Q: The target is a GYD domain-containing protein from Chloroflexota.

Target sequence: MPKYVTLFNFTSQGITEVKTSPGRMKAAKEGIEALGGTMTEFLVTMGRYDGVVSYELPDDETAAMFLLKTGALGFVSTETMRAFDVDEFEGITDKI

Starting minibinder: SRREEAIEEIRRLFRRYVGEDEADSLLDKALEFFPDPEELIAAAEILAENEKLLKAFIKALKKQ

The two are predicted to dock like this:
């Protein structure tokens, strides 16, 4: 199943309502599961980004719908990358 | 209205990649996906700034 990494920052609205962010994190996990995926890690971070989420979804189109809906709620801005673990990447380099 | 402006923006964005009739069909699906006007407005802004997401969303709507 395709893996993704999303870096996020709270918007002005997200900062104003930061006390509700743990509930939104739980809702995000449930949303990913409802789409047939799995959230593998969710970390709140210090520095340039406010958090990082690692997850799996069935395909890029499902991920696009999830990301667009998440952003449209207006609490976070996101930057998303298709990801490969070490074993998956070894499978890629074995074909070179 | 702000909602009407967002609808026309999404229509213009879709027409970059599909014909006029298909853009109208995809727009109907996008409106079902975003029944909340505030979310639709935000989605239009996001799609305008992210071409990769726009293309992937078009593909997602075509699968429906």
């Amino acid at each position: 199943m395709p893996k993704y990494v999303t870096l996020f920052n709270f918007t002005s609205q997200g900062i104003t309502e930061v006390k509700t962010s743990p509930g939104r994190m739980k809702a995000a996990k449930e949303g990913i599961e409802a789409l047939g995926g799995t959230m593998t890690e969710f970390l709140v971070t210090m520095g340039r980004y406010d958090g990082v989420v690692s997850y799996e979804l069935p395909d890029d189109e499902t991920a696009a719908m999830f990301l667009l809906k998440t952003g449209a709620l207006g609490f976070v801005s996101t930057e998303t990358m298709r990801a490969f673990d070490v074993d998956e990447f070894e499978g890629i380099t074995d074909k070179i | 209205s702000r909602r009407e402006e967002a609808i026309e923006e999404i229509r213009r964005l879709f027409r970059r990649y599909v014909g006029e009739d298909e853009a109208d069909s995809l727009l109907d699906k996008a409106l079902e996906f975003f029944p909340d006007p505030e979310e639709l407005i935000a989605a239009a802004e996001i799609l305008a700034e992210n071409e990769k997401l726009l293309k992937a969303f078009i593909k997602a709507l075509k699968k429906q």

A: All structures and outcomes here are computed predictions, and none has been checked by experiment.

Q: One variant changes the binder's alanine 42 to leucine and alanine 60 to glutamine. Ala42 touches the target's Ala72, and Ala60 its Glu61 and Met65. What happens?

A: The pair is predicted to be strongly deleterious. Both larger side chains keep the same partners and gain none, so one or both may crowd a close fit.

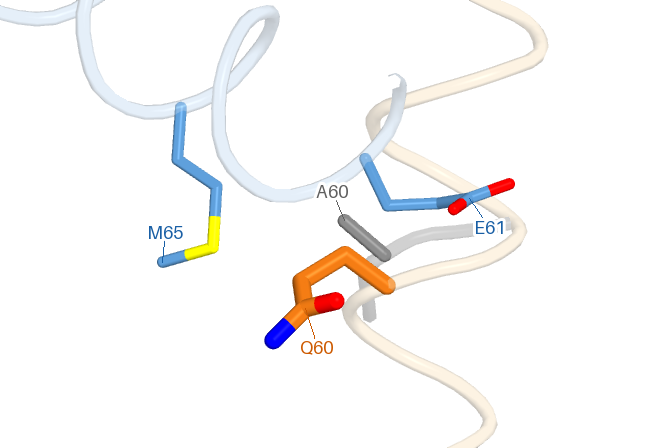
Alanine 60 to glutamine near the target's Glu61 and Met65, with the old side chain gray, the new one orange and target residues blue. Only one of the repeated predictions is pictured each time, with dashes for its possible hydrogen bonds; only those that persist from model to model count as bonds in the text.

Q: What about phenylalanine 33 to tyrosine with alanine 43 to glycine? Phe33 lies against the target's Met65 and Lys69, its backbone hydrogen-bonding to Lys69, while Ala43 meets the target's Leu68.

A: This variant is predicted to be deleterious. Tyr33 adds a hydrogen bond to the target's Met65 backbone, but Gly43 only grazes Leu68. Glycine may cost both packing and helix stability.

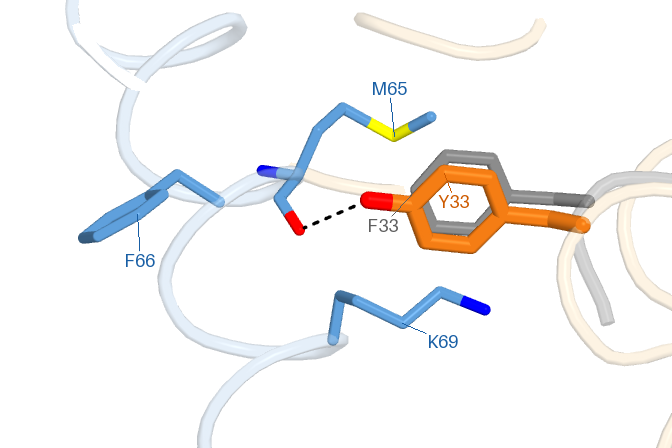
Phenylalanine 33 to tyrosine beside the target's Met65, Phe66 and Lys69.

Q: Take phenylalanine 34 to tyrosine, alanine 56 to leucine and lysine 63 to alanine. On the target, Phe34 contacts Leu68, Lys69 and Ala72, Ala56 brushes Glu61 and Ala64, and Lys63 forms salt bridges with Asp59 and Glu61.

A: Together they are predicted to be deleterious. Tyr34 hydrogen-bonds to the target's Leu68 backbone, and Leu56 rests on its Asp60, Glu61 and Ala64. However, Lys63's salt bridges vanish, as does the one from the binder's Glu39 to the target's Lys69, and the binder's Ala43 and Ile46 leave Leu68. Those losses probably outweigh the gains.

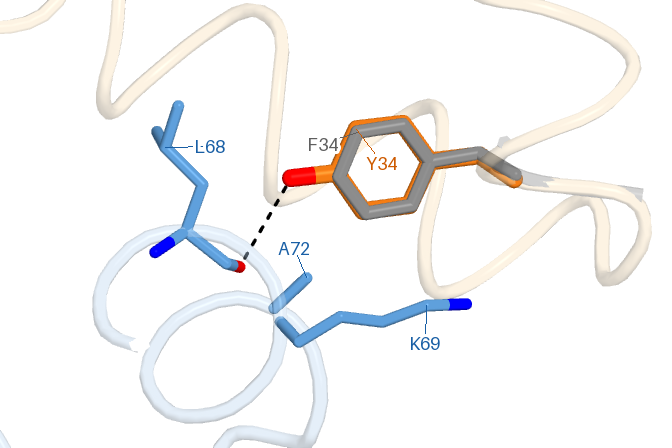
Phenylalanine 34 to tyrosine beside the target's Leu68, Lys69 and Ala72.

Q: How about glutamate 38 to lysine with phenylalanine 57 to valine? Glu38 has no lasting target contact, and Phe57 touches the target's Leu68.

A: The combination is predicted to be beneficial and becomes the best design so far. Lys38 stays free, while Val57 meets the target's Ala64, Met65 and Leu68. The binder's Leu61 also reaches Met65, though Lys63 loses the target's Asp59. A smaller side chain may let the helix settle closer, but the charge change could contribute too.

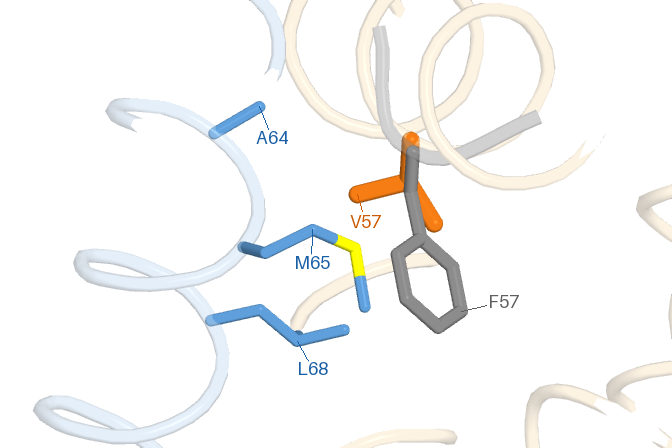
Phenylalanine 57 to valine among the target's Ala64, Met65 and Leu68.

Q: From there, try alanine 43 to glycine and valine 57 to phenylalanine. Both old residues touch the target's Leu68, and Val57 also its Ala64 and Met65.

A: The predicted effect is deleterious. Gly43 again makes little contact, Phe57 touches only Leu68, and the binder's Leu61 loses Met65. That fits a preference for valine, although the glycine confounds the comparison.

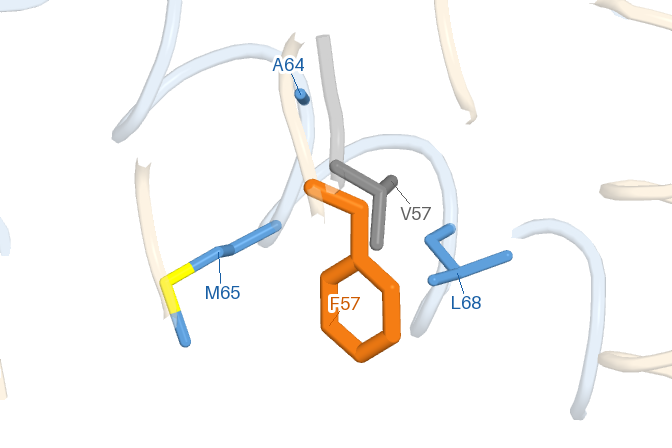
Valine 57 to phenylalanine among the target's Ala64, Met65 and Leu68.

Q: Consider leucine 53 to valine, alanine 56 to tyrosine and valine 57 to leucine. All three old residues border the target's Ala64, with Ala56 also skimming its Glu61 and Val57 touching its Met65 and Leu68.

A: These are predicted to be strongly deleterious. No reliable binding arrangement emerges, so contacts cannot explain the result. Extra bulk at 56 and 57 is one possibility.

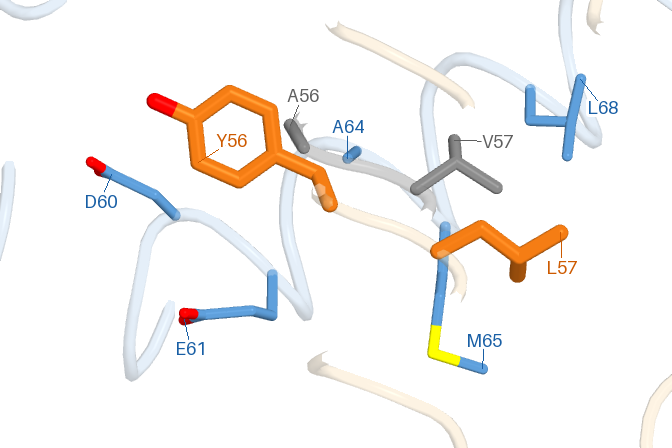
Valine 57 to leucine and alanine 56 to tyrosine near the target's Asp60, Glu61, Ala64, Met65 and Leu68.

Q: And leucine 47 to glutamate with leucine 61 to glutamate? These leucines contact the target's Leu68 and Met65, respectively.

A: A strongly deleterious effect is predicted, and the binder's placement becomes uncertain. Burying carboxylates against hydrophobic side chains is likely costly, and the binder's own core may suffer.

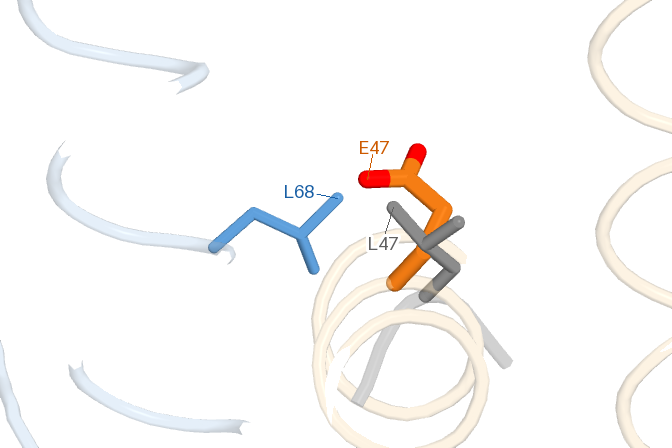
Leucine 47 to glutamate near the target's Leu68, with the variant overlaid on the earlier design's pose.

Q: Another variant has lysine 38 to arginine, glutamate 39 to alanine and leucine 47 to valine. Lys38 is free, Glu39 pairs with the target's Lys69 and touches its Ala72, and Leu47 meets its Leu68.

A: This set is also predicted to be strongly deleterious, with no dependable model of the complex. Alanine cannot form the salt bridge and valine has less reach, so either could be responsible.

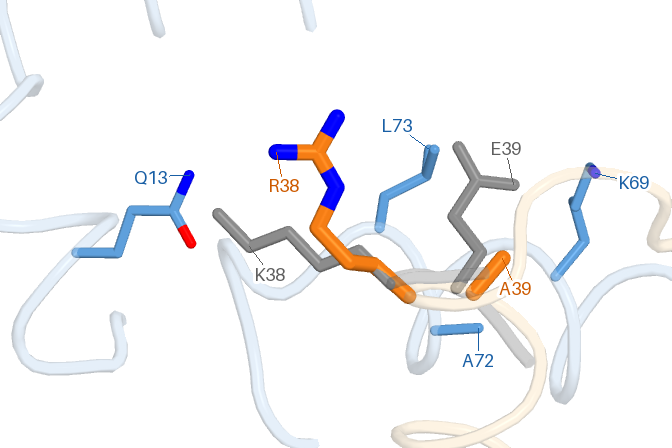
Glutamate 39 to alanine and lysine 38 to arginine, superimposed on the earlier pose near the target's Gln13, Lys69, Ala72 and Leu73.

Q: What of phenylalanine 33 to asparagine with glutamate 39 to aspartate? Both old residues engage the target's Lys69, with Phe33 also covering its Met65 and Glu39 its Ala72.

A: The prediction is strongly deleterious, and again the docking is unclear. Asparagine lacks the ring's hydrophobic surface, and aspartate may be too short for the salt bridge.

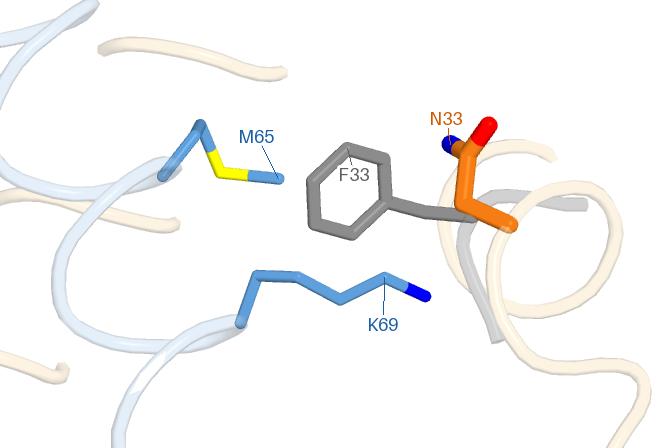
Phenylalanine 33 to asparagine, placed on the earlier pose near the target's Met65 and Lys69.

Q: Now alanine 42 to asparagine and lysine 59 to arginine. Ala42 touches the target's Ala72, and Lys59 forms a salt bridge with its Glu61.

A: These mutations are predicted to be beneficial, and both carry forward. Asn42 hydrogen-bonds to the Ala72 backbone, Arg59 keeps the salt bridge, and the binder's Glu39 gains the target's Leu73. Backbone carbonyls are exposed where a helix ends, as here, which may explain why an amide suits a position where leucine added no partner.

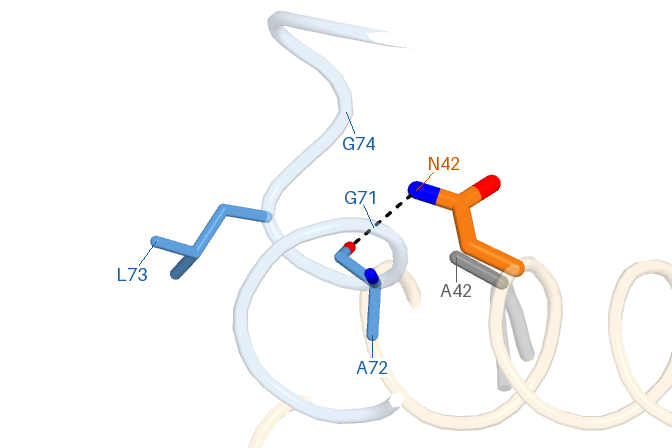
Alanine 42 to asparagine beside the target's Gly71, Ala72, Leu73 and Gly74.

Q: What about phenylalanine 34 to methionine with alanine 60 to valine? Phe34 spans the target's Leu68, Lys69 and Ala72, and Ala60 faces its Glu61 and Met65.

A: They are predicted to be strongly deleterious. Met34 retains only Leu68, Val60 gains no partner, and the binder's Ala43 slips off Leu68. Losing the broad ring, crowding position 60, or both may be the cause.

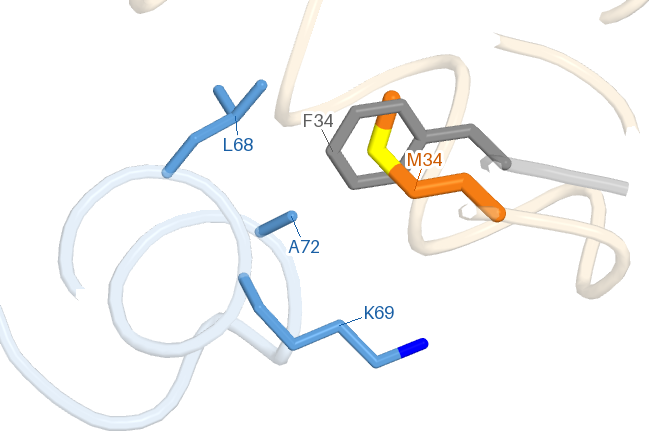
Phenylalanine 34 to methionine beside the target's Leu68, Lys69 and Ala72.

Q: Take glycine 19 to lysine, leucine 53 to methionine and alanine 56 to leucine. Gly19 has no stable target contact, Leu53 touches the target's Ala64, and Ala56 skims its Asp60, Glu61 and Ala64.

A: Predicted to be beneficial, this variant becomes the best design so far. Lys19 remains unengaged, Met53 reaches the target's Leu67 and Leu68, and Leu56 sits firmly against the residues alanine skimmed, though the binder's Val57 loses Ala64. Broader hydrophobic coverage is the likely reason. Leu56 also appeared in a deleterious variant, where its companions may have masked any benefit.

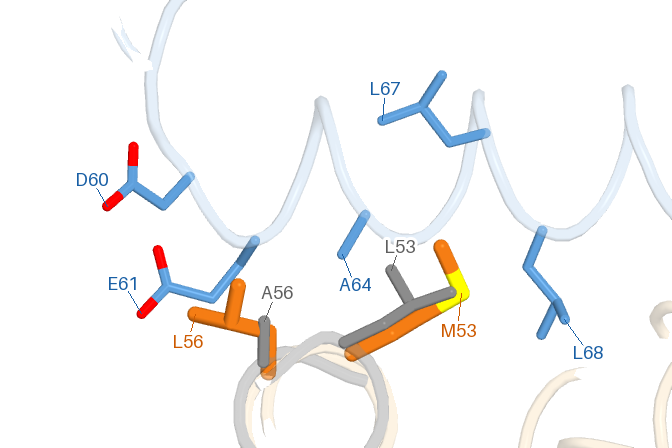
Alanine 56 to leucine and leucine 53 to methionine near the target's Asp60, Glu61, Ala64, Leu67 and Leu68.

Q: And lysine 38 to aspartate with arginine 59 to leucine? Lys38 now brushes the target's Ala72, and Arg59 pairs with its Glu61.

A: The changes are predicted to be deleterious. Asp38 still only brushes Ala72, and Leu59 hardly reaches Glu61. The missing salt bridge is a plausible cause.

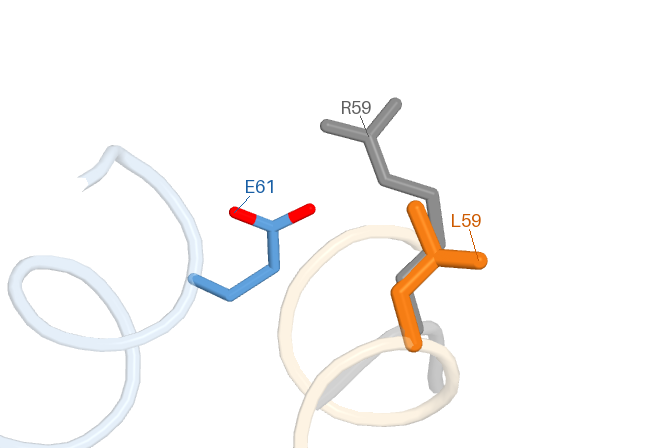
Arginine 59 to leucine beside the target's Glu61.

Q: How about alanine 60 to methionine and lysine 63 to glutamate? Ala60 touches the target's Glu61 and Met65, and Lys63 forms a salt bridge with Glu61.

A: Here the predicted effect is strongly deleterious. Glu63 brings a negative charge near Glu61, Met60 finds no new partner, and the binder's Phe33 loses its packing against the target's Lys69. Repulsion and crowding may both contribute.

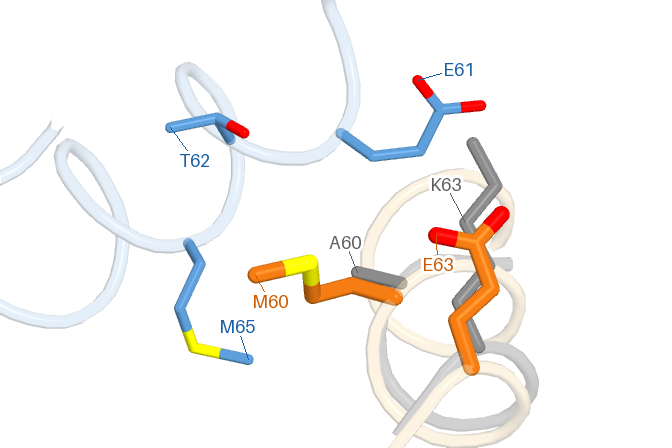
Alanine 60 to methionine and lysine 63 to glutamate near the target's Glu61, Thr62 and Met65.

Q: Consider leucine 56 to lysine with lysine 63 to histidine. Leu56 covers the target's Asp60, Glu61 and Ala64, and Lys63 pairs with Glu61.

A: This is predicted to be deleterious. Lys56 gains a salt bridge with Asp60, but neither new residue holds Glu61. The new charge pair apparently fails to compensate.

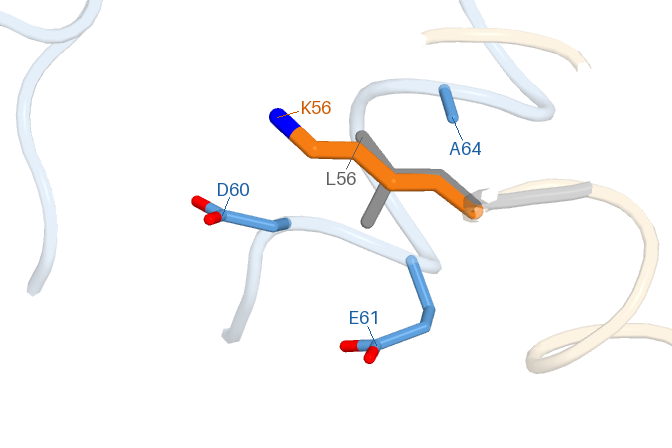
Leucine 56 to lysine near the target's Asp60, Glu61 and Ala64.

Q: And glutamate 8 to alanine with arginine 59 to lysine? Glu8 makes no persistent target contact, and Arg59 pairs with the target's Glu61.

A: They are predicted to be neutral, so neither is kept. Ala8 stays unengaged and Lys59 preserves the salt bridge. Either positive residue seems to serve, which suggests that Asn42 drove the earlier gain.

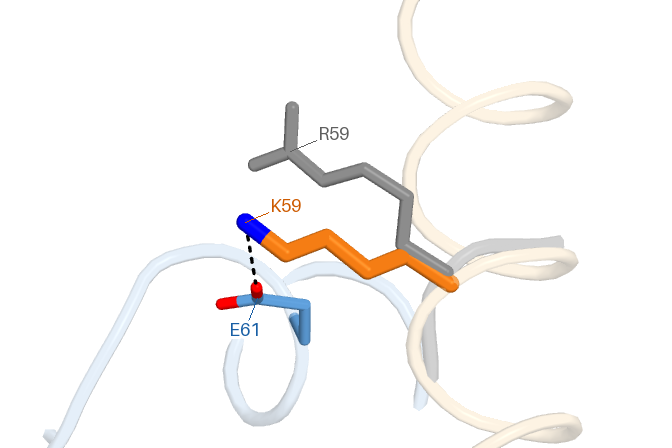
Arginine 59 to lysine beside the target's Glu61.

Q: Which design is best overall?

A: The one that adds Lys19, Lys38, Asn42, Met53, Leu56, Val57 and Arg59. It is predicted to be far better than the start, with a confidently modelled interface.

Final sequence: SRREEAIEEIRRLFRRYVKEDEADSLLDKALEFFPDPKELINAAEILAENEKMLKLVIRALKKQ

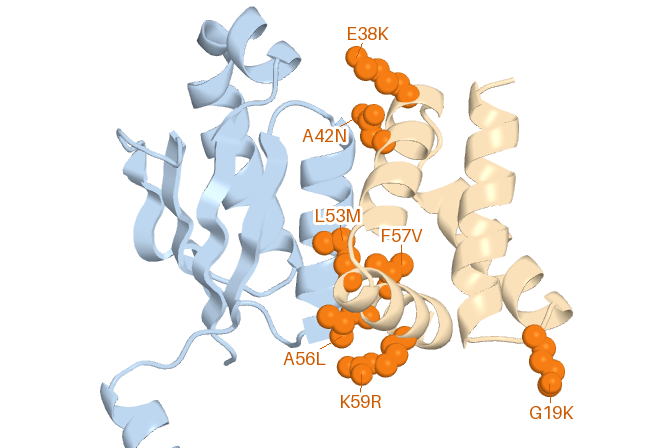
The final complex, with the target pale blue, the binder pale orange and side chains differing from the start as orange spheres.

Q: What does this target want from a binder?

A: The predictions favor hydrophobic coverage of the target's helix around Met65 and Leu68, supplied by the binder's Phe33, Phe34, Ala43, Ile46, Leu47, Met53, Leu56 and compact Val57. Polar partners flank that patch: Glu39 for the target's Lys69, Asn42 for its Ala72 backbone, and positive side chains at 59 and 63 for its Glu61. Binder position 60 appears to need something as small as alanine.

They disfavor glycine at 43, carboxylates on the hydrophobic face, shortening Glu39, replacing the phenylalanines at 33 and 34, and negative charge near the target's Glu61. Because the mutations came in groups, these individual preferences remain inferences.